The starting design is an antibody Fv modelled against a glutaredoxin domain-containing protein from the Microgenomates group, with both variable domains on the target. Every structure and binding outcome described here is computed rather than measured.

Target: MVTIYQGEWCPYCKHVRDWIAENLNDIPLVFISVPHDRSERIKLKEISGQVFVPTLIDEETKTIIPDDDDKIIEYLSKKFRDKSPESRDKEFKEGDSRSIT

Starting design: VH: DVQLQESGPSLVKPSQTLSLTCSVTGDSTSSGEWSWIRKFPGNRLEYMGYVHEGDGTDYNPSLKSRISITRDTSKNQYYLDLNSVTTEDTATYYCANLRRGYWGQGTLVTVSA VL: DIVLTQSPATLSVTPGNSVSLSCRASQSVSSLLHWYQQKSHESPRLLIKFASTRVSGIPSRFSGSGSGTDFTLSINSVETEDFGMYFCQQRLNDGYTFGGGTKLEIK

Predicted complex (target, then binder):
């Protein structure tokens, strides 16, 4: 189970949520909204040792990715799209998978 | 290109308020964390605080009693006010977005009678 | 308050040689440790985030390692453009702090 601590108001959290919405289908993910006040993020601090968001917790792999939206996206891509997500989609690589040149 | 540019006085008298402006181009101050950092003589860096969306702030505890960081999203600017300055507040002041790695060029502020 | 202690304060090196810069935290910061470079008359530049993740556009000769309290920035085959100040910075809980810096200078 993958859990993402986040805030709806946080632009880095929005970056992760938008990427998930565009790139992952039918993947069960848990989102936990944190208080705006960092001193009130008790559970996040207990689990991850820090209070910043977004923070990813993967219980299966014992992975904690604190406060790095880019690294969280990279992790989700590798875990749920495949080991080389572009390699599955490259059999017709004419500019549609992203930066195709 | 994201650019941050500090502006304000280069000389402030003790007991006055130091007020600086950071002008941002290429990104919006309506979201993210917008910080002030200062570098003292002798090259020590000190994080001062930031403002983020919803006008929430985080301040270095050593400055919390005399610092205010605010923003004006219509001008795409954010501000530092440091009250009751002493000569120990003489430093080069930077505006920065530490999460994104953006820094202004810095402005030297001297506190002297 | 978390104190970051950088050593050595000054490091003299001949271009082409490799160096390691140390940053020690007074308590665990997990992997929330970042490295900045500041050249004369320039603003700081983020090199390494989260102890070991090189920022896009940073040359591969820069690498970071460590977790908890002990962190290292390594520069393989130092180039003349690498001379300047290097700072570590932590972002844990409600506090950010910078280390005192290491000056990298030509031998």
């Amino acid at each position: 189970m993958v859990t993402i601590y986040q805030g709806e108001w946080c632009p880095y959290c929005k970056h992760v949520r938008d990427w998930i919405a565009e790139n992952l289908n039918d993947i069960p993910l848990v989102f936990i909204s944190v208080p705006h006040d960092r001193s009130e993020r008790i559970k996040l601090k207990e689990i991850s040792g820090q209070v910043f968001v977004p923070t990813l917790i993967d219980e299966e792999t014992k992975t904690i990715i604190p406060d790095d939206d880019d690294k969280i996206i990279e992790y989700l891509s590798k875990k749920f799209r495949d080991k080389s997500p572009e390699s599955r989609d490259k059999e017709f690589k004419e500019g549609d998978s992203r930066s195709i040149t | 290109d994201v650019q941050l540019q500090e502006s304000g006085p280069s000389l402030v008298k003790p007991s006055q308020t130091l007020s600086l402006t950071c002008s941002v181009t290429g990104d919006s101050t309506s979201s993210g964390e917008w910080s002030w950092i200062r570098k003292f003589p002798g090259n020590r860096l000190e994080y001062m605080g930031y403002v983020h969306e919803g006008d929430g702030t985080d301040y270095n505890p050593s400055l919390k009693s005399r610092i205010s960081i605010t923003r004006d999203t219509s001008k795409n600017q954010y501000y530092l006010d440091l009250n009751s300055v002493t000569t120990e507040d003489t430093a080069t002041y930077y505006c920065a977005n530490l999460r994104r790695g953006y820094w202004g060029q810095g402005t030297l502020v001297t506190v002297s009678a | 308050d978390i104190v970051l202690t950088q050593s050595p304060a000054t490091l003299s090196v001949t271009p082409g040689n490799s160096v390691s810069l140390s940053c020690r935290a007074s308590q665990s910061v997990s992997s929330l440790l970042h490295w900045y470079q500041q050249k004369s008359h320039e603003s700081p530049r983020l090199l390494i985030k989260f102890a070991s993740t090189r920022v896009s556009g940073i040359p591969s000769r820069f690498s970071g390692s460590g977790s908890g309290t002990d962190f290292t920035l390594s520069i393989n085959s130092v180039e003349t453009e690498d001379f300047g100040m290097y700072f570590c910075q932590q972002r844990l809980n409600d506090g950010y702090t910078f280390g005192g810096g290491t000056k990298l200078e030509i031998k």

Numbering is sequential along each chain, and binder residues are marked VH or VL. VH S31 and E53 rest on target P11 and W9, respectively, while VH E33 and Y50 hold target R38. VH R99 and R100 lie against target Y12. The target's acidic stretch, D67 to D70, forms salt bridges with VH R99, VL K49 and VL R91 and touches VL F50. Nearby, VL L32, L92 and Y96 cover target Q50, F52 and P66.

Step 1 introduces VH G32D in CDR-H1, where the glycine only grazes target P11 and Y12. The variant behaves as an improved binder in the prediction, and the mutation is carried forward. The aspartate packs against both residues and hydrogen-bonds to Y12. VH R100 also gains a hydrogen bond to target Y12, and VL N93 one to the backbone of target V51. A short polar side chain probably fills space that glycine leaves empty.

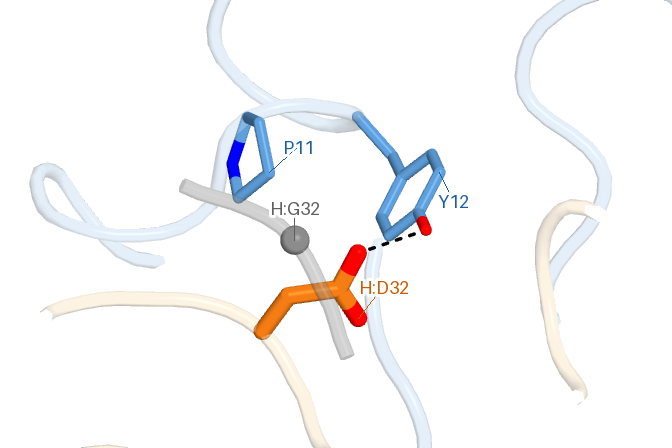
VH G32D beside target P11 and Y12, with the old residue in gray, the new one in orange and the target's residues in blue. The close-ups each come from a single predicted structure, whose polar contacts are dashed; only those that persist from model to model count as bonds in the text.

Step 2 makes VL S30Q in CDR-L1, at a serine with no stable target contact. The change seems to help predicted binding and is kept. The glutamine hydrogen-bonds to the backbone of target S48 and G49, plausibly because it spans a gap that serine cannot. Elsewhere, VH E53 gains a salt bridge with target R41, and VL T53 a hydrogen bond to target D68.

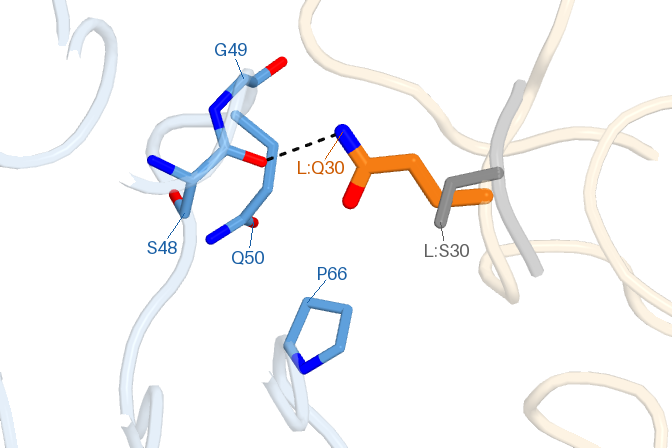
VL S30Q with target S48, G49, Q50 and P66.

Step 3 tests VL Q30S + F50E + S52N + N93R. Besides reverting the glutamine, it replaces a ring lying on target D67 and D68, a serine brushing target K71, and an asparagine bonded to the backbone of target G49 and V51. Computationally, this binder compares very unfavorably with the best design so far, and no reliable pose emerges. Glutamate beside two aspartates may be repelled, but the lost backbone bonds could matter as much.

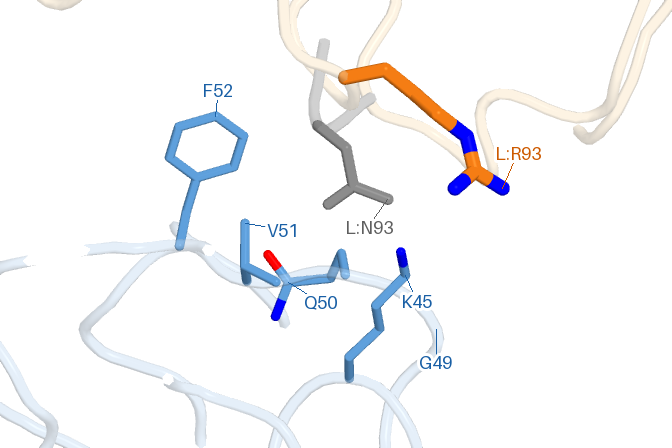
VL N93R with target K45, G49, Q50, V51 and F52.

Step 4 combines VH E53F + R99H + R100L with VL N93K. VH E53 contacts target W9 and R41, both CDR-H3 arginines touch target Y12, and VH R99 pairs with target D67 and D69. VL N93 holds the loop around target Q50. The mutations severely compromise predicted affinity, leaving the binder's placement uncertain. Removing several salt bridges at once is a likely cause, though no single mutation can be blamed.

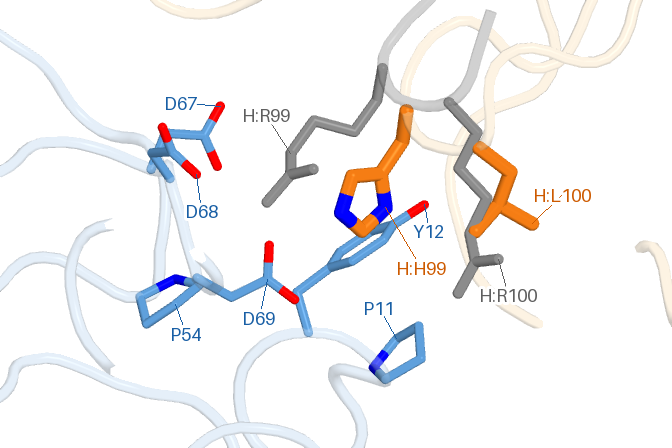
VH R99H + R100L, laid onto the earlier design's pose, near target Y12 and D67 to D69.

Step 5 places VL S31P in CDR-L1, where the serine lightly touches target P66. The variant behaves as a compromised binder in the model. The proline does pack against P66, but VL Q30 loses its bonds to target S48 and G49, and VH E53 its bridge to target R41. Proline's restricted backbone may pull the neighboring glutamine out of position.

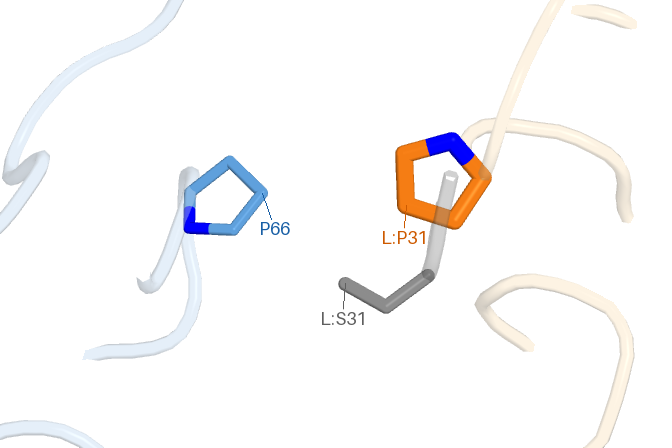
VL S31P next to target P66.

Step 6 joins VH S31T + D32H to VL F50L + T53K. VH S31 skims target W9 and P11, VH D32 bonds to target Y12, and both VL residues contact target D68. The change seems to hurt predicted binding greatly, and the model settles on no clear arrangement. Losing the hydrogen bonds to Y12 and D68, or the broad phenyl surface, could each contribute.

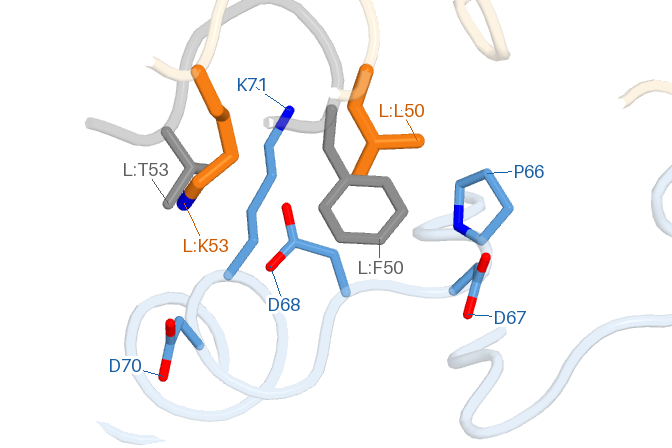
VL F50L + T53K with target P66, D67, D68, D70 and K71.

Step 7 tries VH D32I + E33D with VL F50R + N93S. In that order, the original residues engage the target at Y12, at R38, at D67 and D68, and along the G49 to V51 loop. Computationally, the variant binds far less favorably than the best design so far and has no dependable pose. Arginine might seem suited to the acidic stretch, but its effect cannot be separated from the disturbance at the other sites.

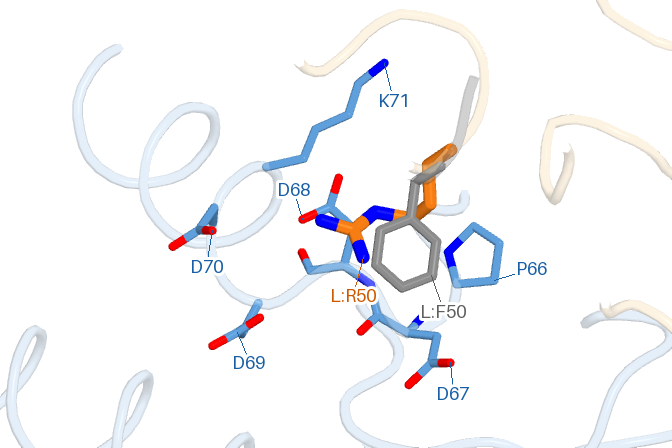
VL F50R, superimposed on the earlier design's pose, with target P66 to K71.

Step 8 makes VH S31A + E53F + N97H + R99L. The serine and asparagine make only glancing contact, whereas the glutamate pairs with target R41 and the arginine with target D67 and D69. These mutations sharply reduce expected affinity, and the complex is poorly defined. As in step 4, VH positions 53 and 99 both lose their charge, which may account for much of the damage.

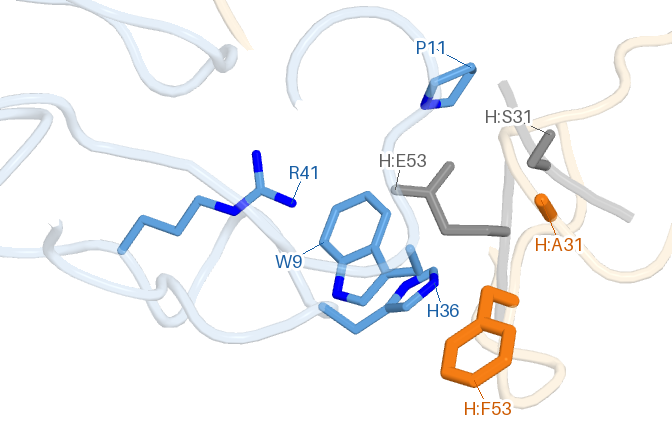
VH S31A + E53F with target W9, P11, H36 and R41.

Step 9 examines VL R91W in CDR-L3. The arginine lies on target F52 and forms a salt bridge with target D67, but also sits near the like charge of target R38. The variant is predicted to be a badly compromised binder, with no trustworthy pose. Any relief from repulsion is apparently outweighed by the lost salt bridge or by the bulk of the rigid indole.

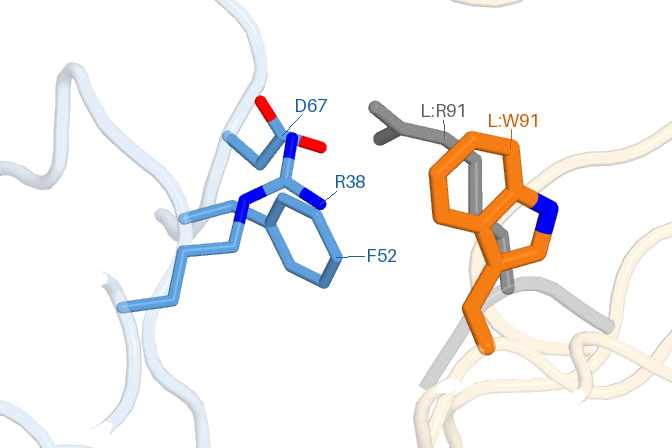
VL R91W among target R38, F52 and D67.

Step 10 pairs VH R99L + R100S with VL F50N + L92T. The arginines and phenylalanine together cover target Y12 and D67 to D69, while the leucine now only brushes target G49, Q50 and F52. The change seems very harmful to modelled binding, and the Fv cannot be placed with confidence. Removing two positive charges near an acidic surface is a plausible contributor.

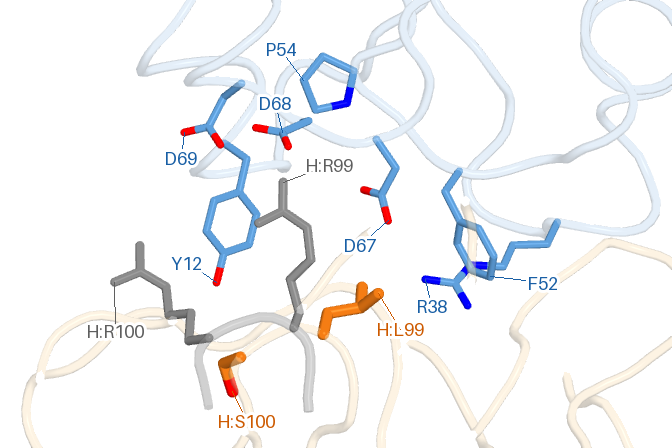
VH R99L + R100S with target Y12, F52 and D67 to D69.

Step 11 tests VH D32F alone, replacing the aspartate that touches and hydrogen-bonds to target Y12. In the computation, this binder fares far worse than the best design so far and yields no convincing pose. Phenylalanine cannot make the hydrogen bond, but neither could the starting glycine, so crowding by the large ring may add to the loss.

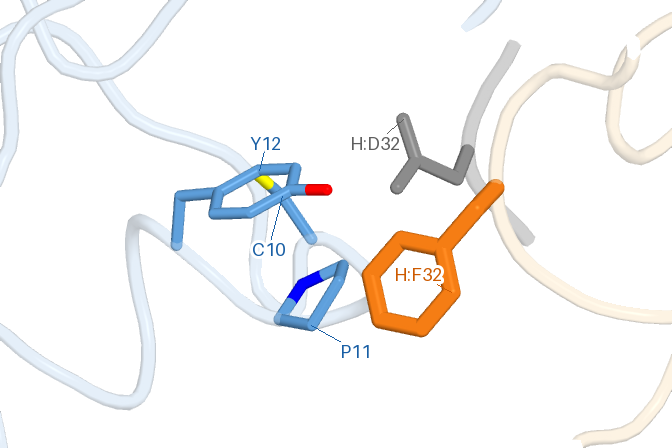
VH D32F, laid onto the earlier design's pose, beside target C10, P11 and Y12.

Step 12 isolates VH R99H. The arginine lies against target Y12, bonds to the backbone of target D67 and forms salt bridges with D67 and D69. The mutation drastically compromises predicted affinity, and no binding mode is resolved. Histidine is shorter and mostly neutral, so it probably supplies neither the reach nor the charge. This mutation could be enough to explain step 4.

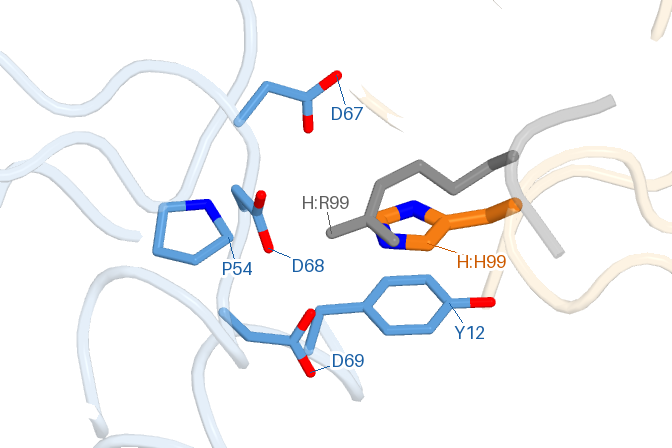
VH R99H with target Y12, P54 and D67 to D69.

Step 13 introduces VL L32Y in CDR-L1, where the leucine nestles among target Q50, F52 and P66. The variant behaves as a much poorer binder in the prediction. Tyrosine keeps Q50 and P66 but loses F52. VH R99 gives up its bonds to target D69 and the D67 backbone, instead bonding to the backbone of target V53 and approaching the positive R38. The larger ring appears to shift the interface well beyond its own site.

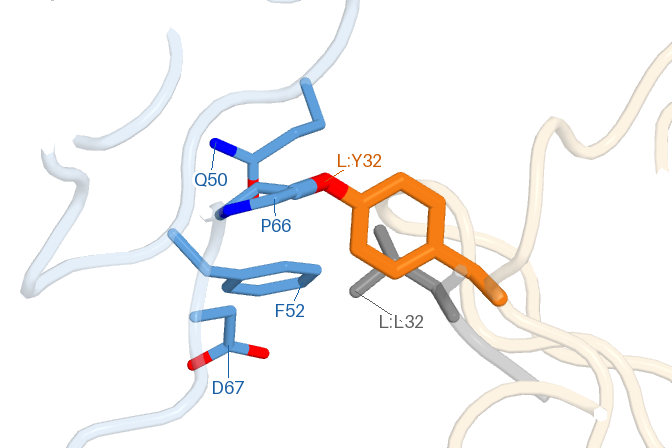
VL L32Y with target Q50, F52, P66 and D67.

Step 14 makes VL K49R at a framework lysine paired with target D70. The change seems to hurt computed binding. The arginine bridges to both D69 and D70 of the target, while VL L32 loses contact with target F52. These contacts do not clearly explain the result, but they show that an added salt bridge need not improve a design.

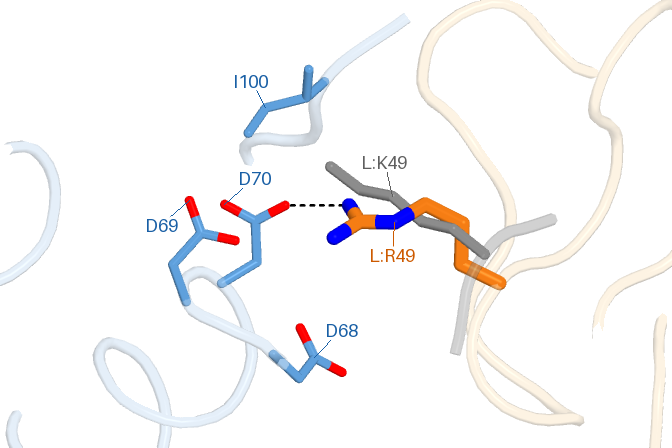
VL K49R near target D68, D69 and D70.

Step 15 tests VL Y96F in CDR-L3, removing the hydroxyl from a ring that rests on target F52. Computationally, the variant binds more favorably than the best design so far and takes its place. Phenylalanine retains the F52 contact, although VL L32 and R91 lose theirs, and VL R91 is no longer close to target R38. Reduced repulsion or a better nonpolar match with F52 may be responsible.

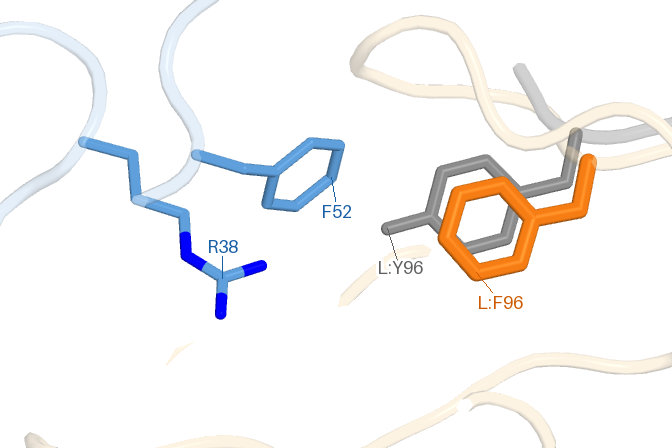
VL Y96F with target R38 and F52.

Step 16 combines VH E33K + R99E with VL T53H + R54H. VH E33 pairs with target R38, and VH R99 with target D67 and D69. VL T53 bonds to target D68, while VL R54 has no lasting contact. The mutations greatly weaken predicted affinity and leave the pose undetermined. Both VH mutations reverse a charge, probably turning attraction into repulsion, although neither is tested alone.

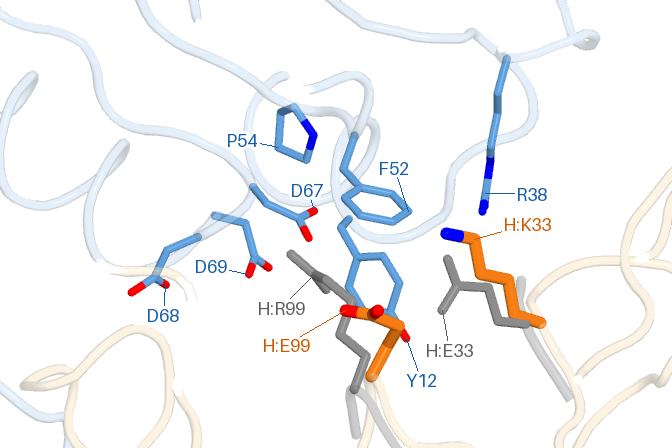
VH E33K + R99E, overlaid on the earlier design's pose, with target Y12, R38 and D67 to D69.

Step 17 brings together VH S31T + G56N and VL L33F + D94E. Only VH S31 reaches the target with any consistency, grazing W9 and P11. The variant behaves as an improved binder in the model, and all four mutations are kept. VH N56 in CDR-H2 now packs against target D37, the threonine remains a marginal contact, and neither VL residue engages the target. The D37 contact may help, but credit cannot be assigned. VL R91 also returns to target F52 and the vicinity of R38, so that like-charge approach seems tolerable.

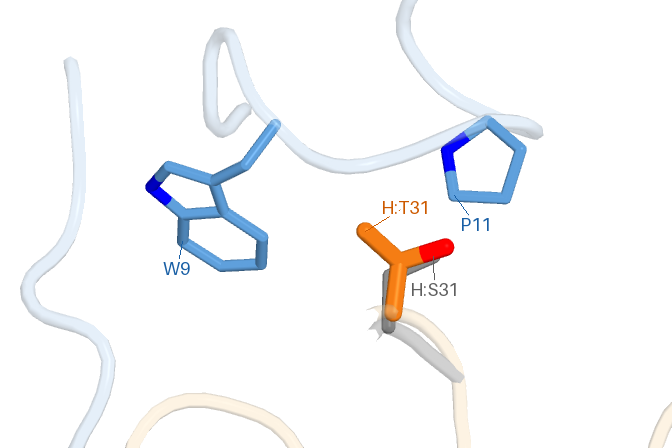
VH S31T beside target W9 and P11.

The best design overall comes from step 17 and carries VH S31T + G32D + G56N and VL S30Q + L33F + D94E + Y96F. It is predicted to bind far better than the starting design, with a confidently modelled interface.

Final design: VH: DVQLQESGPSLVKPSQTLSLTCSVTGDSTSTDEWSWIRKFPGNRLEYMGYVHEGDNTDYNPSLKSRISITRDTSKNQYYLDLNSVTTEDTATYYCANLRRGYWGQGTLVTVSA VL: DIVLTQSPATLSVTPGNSVSLSCRASQSVQSLFHWYQQKSHESPRLLIKFASTRVSGIPSRFSGSGSGTDFTLSINSVETEDFGMYFCQQRLNEGFTFGGGTKLEIK

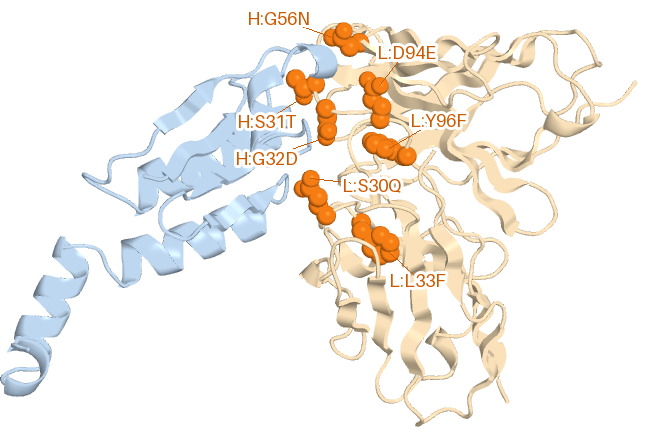
The final complex, with the target in pale blue, the binder in pale orange and side chains that differ from the start as orange spheres.

Against this target, the predictions favor a binder that meets the acidic D67 to D70 stretch with long, positive side chains. The clearest cases are the arginines at VH 99 and VL 91, where a single replacement costs the pose, while lysine is preferred to arginine at VL 49. VH E33 and Y50 on target R38, VL F50 on the acidic stretch and VL N93 on the G49 to V51 loop all feature in the final interface, but their individual importance is untested.

Around these charges, the predictions favor polar side chains of suitable length: aspartate at VH 32 for target Y12, and glutamine at VL 30 for the backbone near target S48. Near target F52 and P66, they prefer phenylalanine at VL 96 and leucine at VL 32, in both cases over tyrosine. They argue against bulky rings at VH 32, VL 32 and VL 91, against proline at VL 31, and against replacing several established contacts at once. The predicted gains come from changing lightly engaged positions or trimming a hydroxyl while the central charge pairs stay in place.